# Mutating a minibinder against a transposon-transfer assisting family protein

The target is a transposon-transfer assisting family protein from Eubacteriales.

Target sequence: MMFTVEEMNLIRAMDHTCRRMAIFDIKTSIPNIEDHELKELCEKALKKISAMTDADFAAIDFAVYEEVEENE

Starting binder: SNKSGGERMAELVTELRQILVKNYEKPIPEFKAALKVAQKSAAGNAREVAAGLKALIPHSKRFLEELRAALKQ

In silico complex, binder last:
Amino acid sequence: MMFTVEEMNLIRAMDHTCRRMAIFDIKTSIPNIEDHELKELCEKALKKISAMTDADFAAIDFAVYEEVEENE
Amino acid sequence: SNKSGGERMAELVTELRQILVKNYEKPIPEFKAALKVAQKSAAGNAREVAAGLKALIPHSKRFLEELRAALKQ
């Protein structure tokens, strides 16, 4: 499962030790999110994380950040 | 908004961290209570549950401190 740069940045701010911790953080955060863009990004990330296995998630290295500057 | 992607992302991450701090302050005591229950239980999975909670509690405390530190910057 491939995450966008935005999703990677949000997951890096969570407890991404394992898939279940990341799901816990996202699920408990969504009801309290005020910013609509943040809520949408978290919902998309949750869907992707939920669709993968624990092993698939564990193989992702969130510390390695691909520096792709977005054009505005 | 005409903010750069980096500035906008920092705002979103800040809101997320603020929410996570609030959400983590409550579950840590609940994990400690669950650990005590598991340690008294004779259920077949009680030892696995206790071992998981023993690892989870200090990890969660460290993560909460990291969130707080990131927000102070």

All structures and outcomes here are computed, so a prediction rather than an assay settles each comparison.

## Step 1: G52E

G52E ranks about level with the starting design. Neither glycine nor glutamate at this helix 2 position keeps a contact with the target, so the added charge has no evident partner. The starting sequence remains the working design.

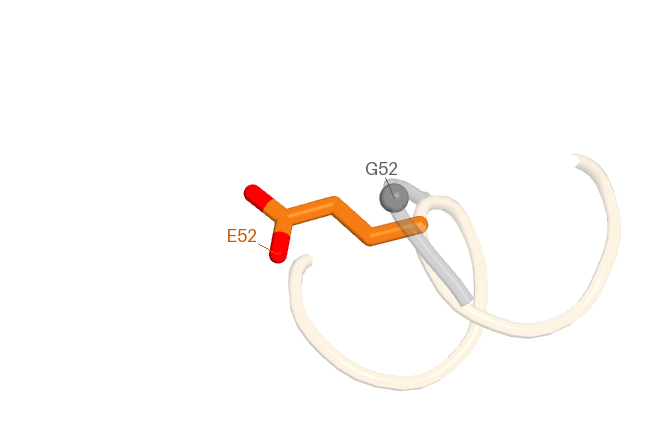
G52E, with the old residue in gray and the new in orange; target residues, blue in close-ups, are too distant to appear here. The close-ups each come from a single predicted structure, whose polar contacts are dashed; the text counts only contacts that most of the models share.

## Step 2: F31W

F31W brings a predicted gain and joins the working design. Neither ring at this helix 1 position touches the target consistently. Tryptophan offers a broader aromatic surface, but the contacts do not explain the improvement.

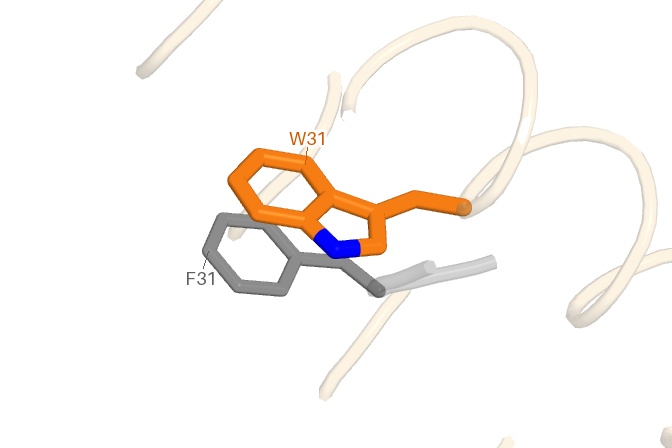
F31W, with no target residue near enough to draw.

## Step 3: N23Y

N23Y scores below the working design and is dropped. In helix 1, Asn23 lies against target Thr28 and hydrogen-bonds to it. Tyrosine touches Thr28 and reaches target Phe24, but the hydrogen bond disappears, as does the contact of binder Leu16 with target Leu38. A small polar side chain may fit here better than a bulky ring.

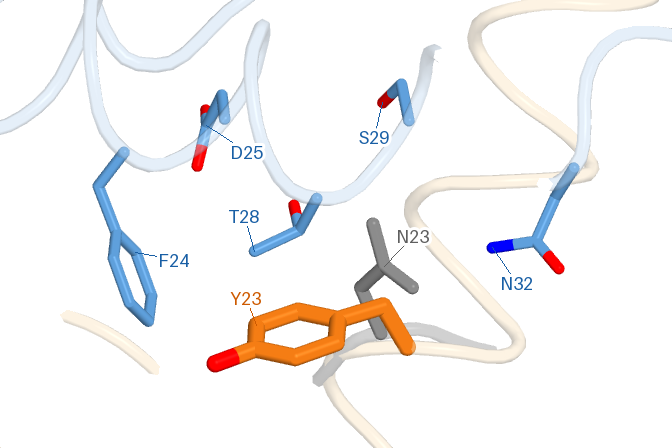
N23Y beside target Phe24, Asp25, Thr28, Ser29 and Asn32.

## Step 4: E15L

E15L makes no clear difference to the ranking and is not kept. Glu15, in helix 1, hydrogen-bonds to the backbone of target Glu34 and Asp35 and touches Leu38, but sits near the negative charge of Asp35. Leucine simply rests against Asp35, so relief from repulsion may offset the lost bonds. Elsewhere, binder Trp31 meets target Phe24, and binder Leu12 leaves Asp35.

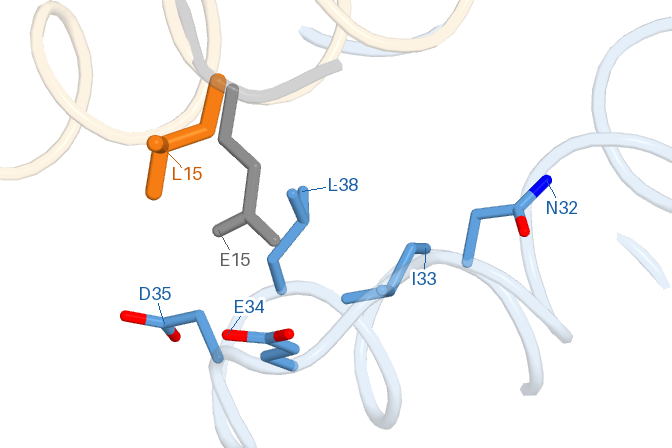
E15L with target Asn32, Ile33, Glu34, Asp35 and Leu38.

## Step 5: P27A

P27A gives a large predicted gain, and the working design becomes F31W+P27A. Position 27, in helix 1, has no persistent target contact just before or after the mutation, but binder Trp31 now settles against target Phe24. Proline cannot donate a backbone hydrogen bond, so alanine may allow a more regular helix. The aromatic contact alone is an unlikely explanation, since it also appears in step 4 without a gain.

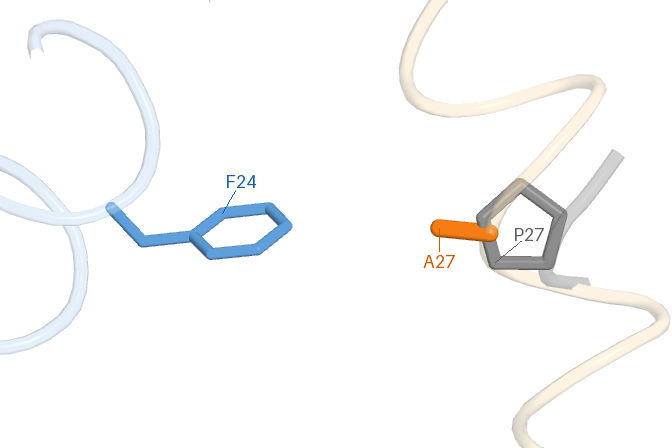
P27A near target Phe24.

## Step 6: Y24K

Y24K is expected to reduce affinity sharply and is rejected. Binder Tyr24, in helix 1, lies against target Phe24 and Asp25 and hydrogen-bonds to Asp25. Lysine could in principle pair with that aspartate, but the variant cannot be placed reliably on the target, leaving its contacts unknown. The site probably depends on tyrosine's combination of ring and hydroxyl.

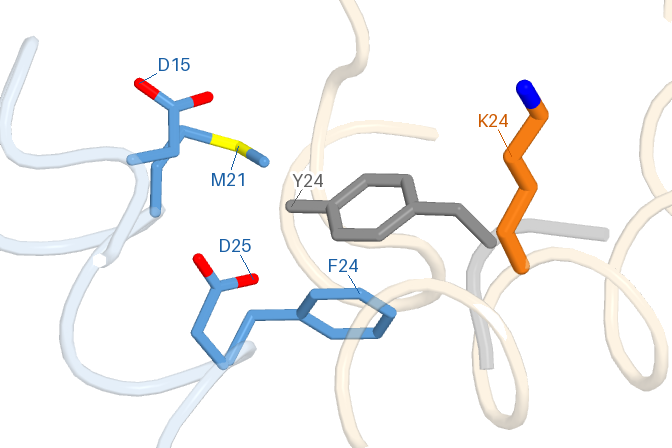
Y24K laid onto the earlier design's pose, with target Asp15, Met21, Phe24 and Asp25.

## Step 7: L12K

With L12K, predicted affinity holds steady, and the working design stays as it is. Leu12 in helix 1 touches target Asp35, Glu37 and Leu38. Lysine keeps these neighbors, reaches Leu41 and forms salt bridges with both acids. However, binder Arg8 loses its bridges to the same pair, and binder Leu16 parts from Leu38. The new ion pairs seem merely to replace the old.

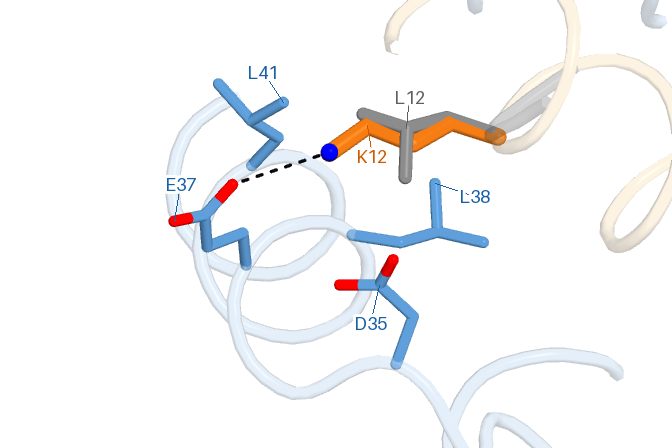
L12K among target Asp35, Glu37, Leu38 and Leu41.

## Step 8: E15I

E15I scores on a par with the working design and is set aside. Isoleucine keeps the contact with target Leu38 but gives up the backbone hydrogen bonds to Glu34 and Asp35, along with the repulsion from both. As with leucine, the effects may cancel. Binder Leu12 also loses target Asp35, and binder Tyr24 loses target Phe24.

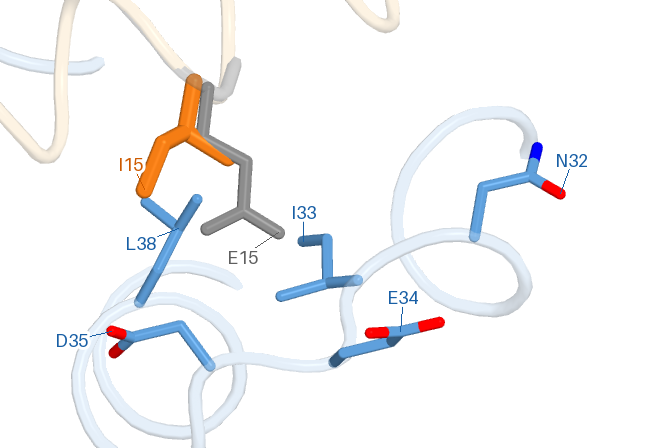
E15I facing target Asn32, Ile33, Glu34, Asp35 and Leu38.

## Step 9: N23S

The prediction for N23S is neutral, so asparagine stays. Serine retains a hydrogen bond to target Thr28, though not asparagine's bond to its backbone or the close packing. Binder Tyr24 picks up target Met21. Together with N23Y, this suggests that a compact hydrogen-bonding residue is enough here.

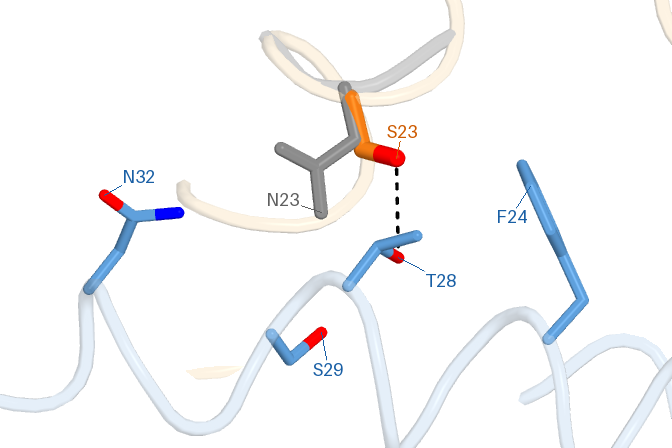
N23S with target Phe24, Thr28, Ser29 and Asn32.

## Step 10: S1N

S1N leaves the ranking essentially unchanged and is not carried forward. It exchanges one small polar residue for another in the binder's N-terminal loop, where neither engages the target in a lasting way.

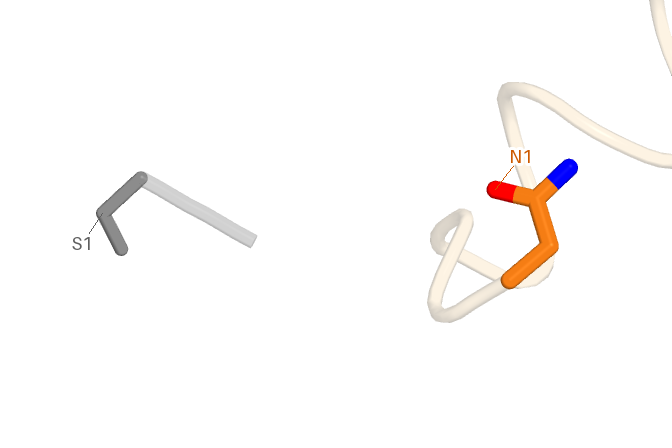
S1N, with the old binder laid onto the new pose and no target residue close enough to show.

## Step 11: I19N

I19N ranks alongside the working design, which keeps isoleucine. From helix 1, Ile19 spans target Ser29, Asn32 and Ile33, whereas asparagine touches only Asn32. New contacts elsewhere may compensate: binder Glu15 meets target Glu34, binder Asn23 hydrogen-bonds to target Ser29, and binder Tyr24 reaches target Met21.

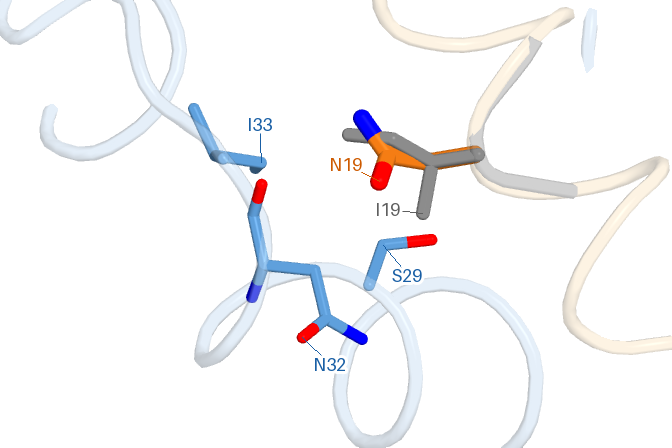
I19N opposite target Ser29, Asn32 and Ile33.

## Step 12: F63R

F63R produces a predicted loss and is discarded. Phe63, in helix 2, rests on target Met14 and Asp15. Arginine keeps both, adding a hydrogen bond to the backbone of target Ala13 and a salt bridge with Asp25. Meanwhile, binder Leu20 loses Met14, and binder Tyr24 no longer packs against target Phe24 or Asp25. The phenyl ring may support surrounding packing that the new polar bonds cannot replace.

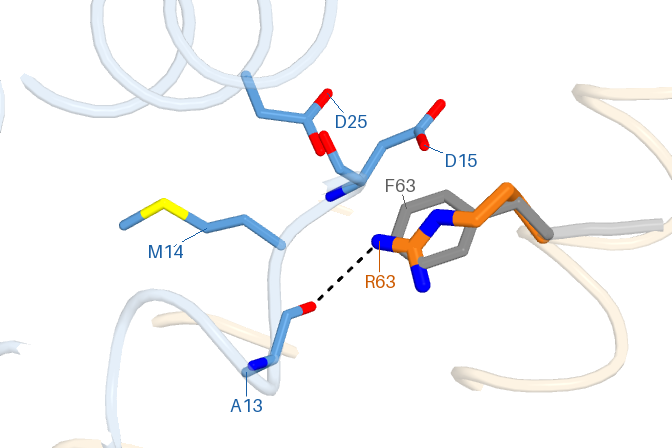
F63R beside target Ala13, Met14, Asp15 and Asp25.

## Step 13: S4T

No clear predicted change follows S4T, and serine is retained. Neither side chain in this N-terminal loop holds on to the target. Binder Tyr24 loses its contact with target Phe24, which suggests that this particular contact is dispensable.

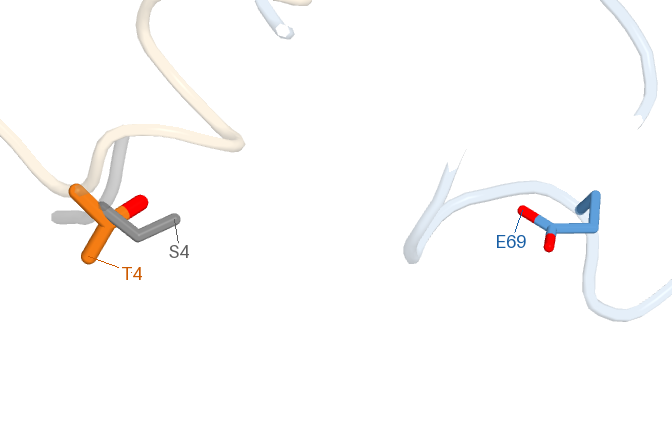
S4T with target Glu69.

## Step 14: L16I

L16I scores about even with the working design and is not adopted. Leu16 in helix 1 sits in a hydrophobic patch formed by target Leu10, Met14 and Leu38. Isoleucine covers the same patch and adds Ile33, so either shape appears to serve. Binder Glu15 is no longer near the charge of target Glu34, and binder Tyr24 leaves target Phe24.

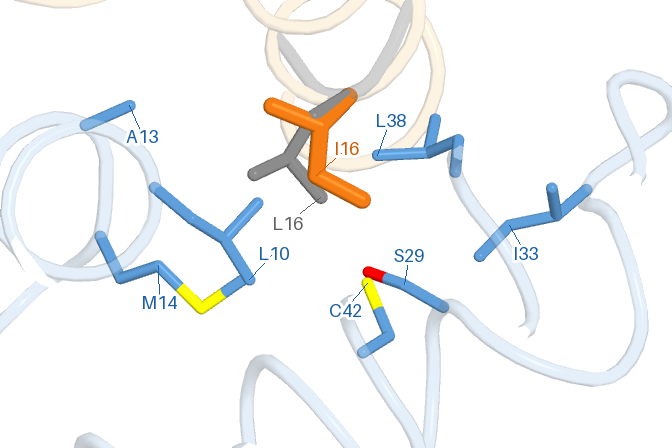
L16I amid target residues including Leu10, Met14, Ile33 and Leu38.

## Step 15: I19T

I19T is expected to leave affinity much as it is, and the working design stands. Threonine keeps target Ser29 but loses Asn32 and Ile33. As with I19N, binder Glu15 gains target Glu34 and binder Asn23 bonds to Ser29, perhaps making up for the smaller side chain.

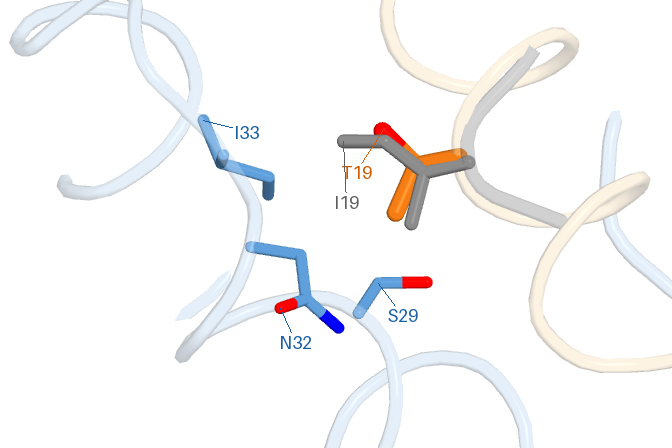
I19T near target Ser29, Asn32 and Ile33.

## Step 16: F63A

F63A ranks worse, so phenylalanine stays. Alanine maintains neither of the ring's contacts with target Met14 and Asp15. Binder Leu16 also loses Met14 and binder Tyr24 loses target Phe24, although binder Arg17 gains target Ala13. Both replacements of Phe63 thin the packing around Met14, which points to a role for a large nonpolar side chain.

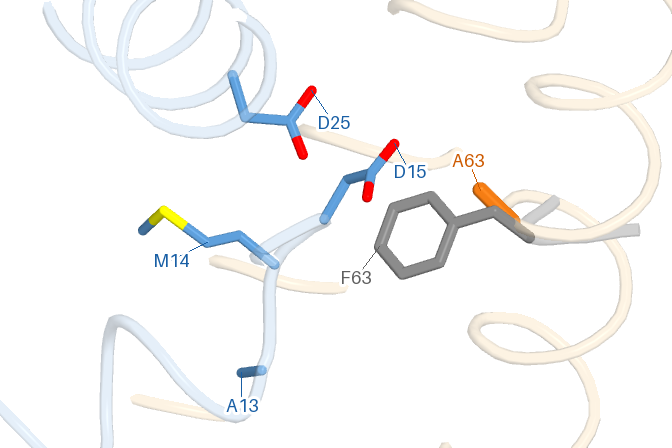
F63A with target Ala13, Met14, Asp15 and Asp25.

## Step 17: L56F

L56F is expected to reduce affinity and is left out. Leucine and phenylalanine both touch target Met21 from helix 2. With the ring present, binder Asn23 loses its packing against target Thr28, and binder Tyr24 loses target Phe24. The extra bulk may shift helix 1 on the target, though these small changes do not establish a cause.

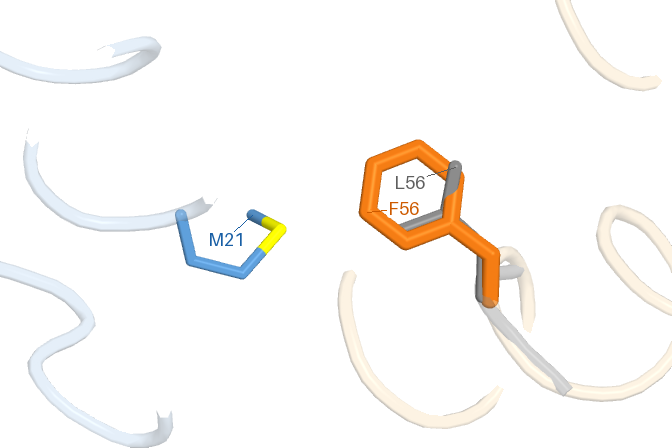
L56F next to target Met21.

## Step 18: I19V

I19V comes out roughly tied with the working design and is not kept. The shorter valine holds target Ser29 and Asn32 but misses Ile33. Again binder Glu15 meets target Glu34 and binder Asn23 bonds to Ser29, consistent with a partly polar site that adapts to different side chains.

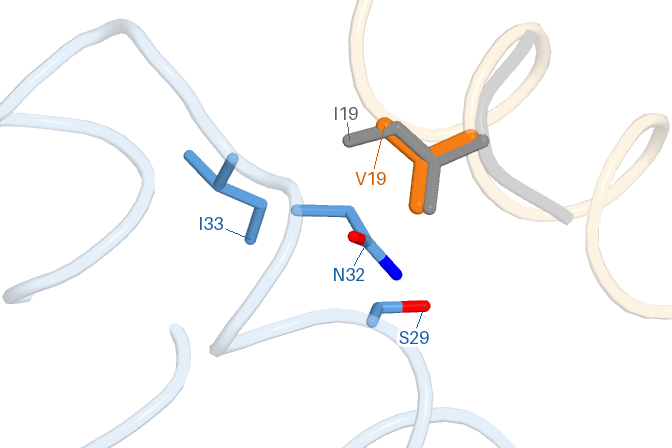
I19V beside target Ser29, Asn32 and Ile33.

## Step 19: V37D

V37D yields neither a predicted gain nor a loss, and valine remains. This helix 1 position has no stable target contact with either residue, which may be why the added charge is tolerated.

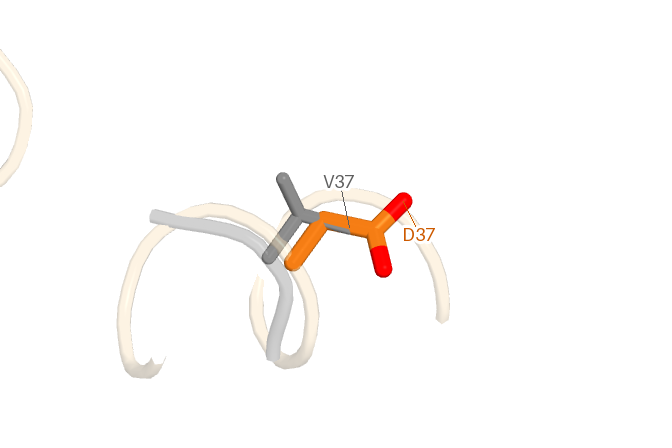
V37D, with no target residue within drawing range.

## The final design

The best design is F31W+P27A, which ranks far better than the start and has a confidently predicted interface.

Final binder: SNKSGGERMAELVTELRQILVKNYEKAIPEWKAALKVAQKSAAGNAREVAAGLKALIPHSKRFLEELRAALKQ

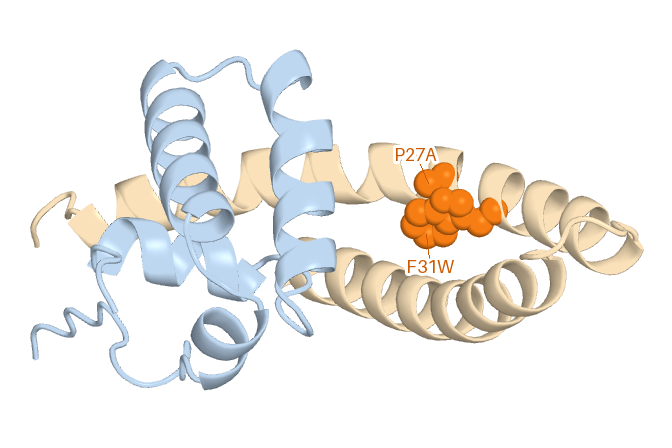
The final complex, with the target in pale blue, the binder in pale orange and the side chains changed by F31W+P27A as orange spheres.

## What this target wants from a binder

The predictions favor alanine over proline at binder position 27 and tryptophan over phenylalanine at 31. The larger gain comes from P27A, tested only with Trp31 present, and may reflect a better-formed helix. In that combination, Trp31 lies against target Phe24.

At the sensitive interface positions, they favor binder Tyr24 with its ring and hydrogen bond at target Asp25, binder Phe63 against target Met14 and Asp15, and the moderately sized binder Leu56 against target Met21. Binder position 23 suits a small hydrogen-bonding partner for target Thr28, either asparagine or serine.

Other binder positions allow more choice. Position 16 accepts leucine or isoleucine in the target's hydrophobic patch, 19 tolerates smaller or polar residues, and 15 accepts glutamate, leucine or isoleucine. Target Asp35 and Glu37 pair with binder Arg8 or Lys12, with no predicted benefit from supplying both. Binder Met9 touches target Glu6 and Asn9, binder Leu20 touches target Met14 and Asp25, and binder His59 hydrogen-bonds to target Asp15 and Thr17, but these positions, like Arg8, are untested.

The predictions argue against lysine at binder position 24 above all, and also against arginine or alanine at 63, tyrosine at 23 and phenylalanine at 56. They favor preserving the existing packing over adding salt bridges at its expense.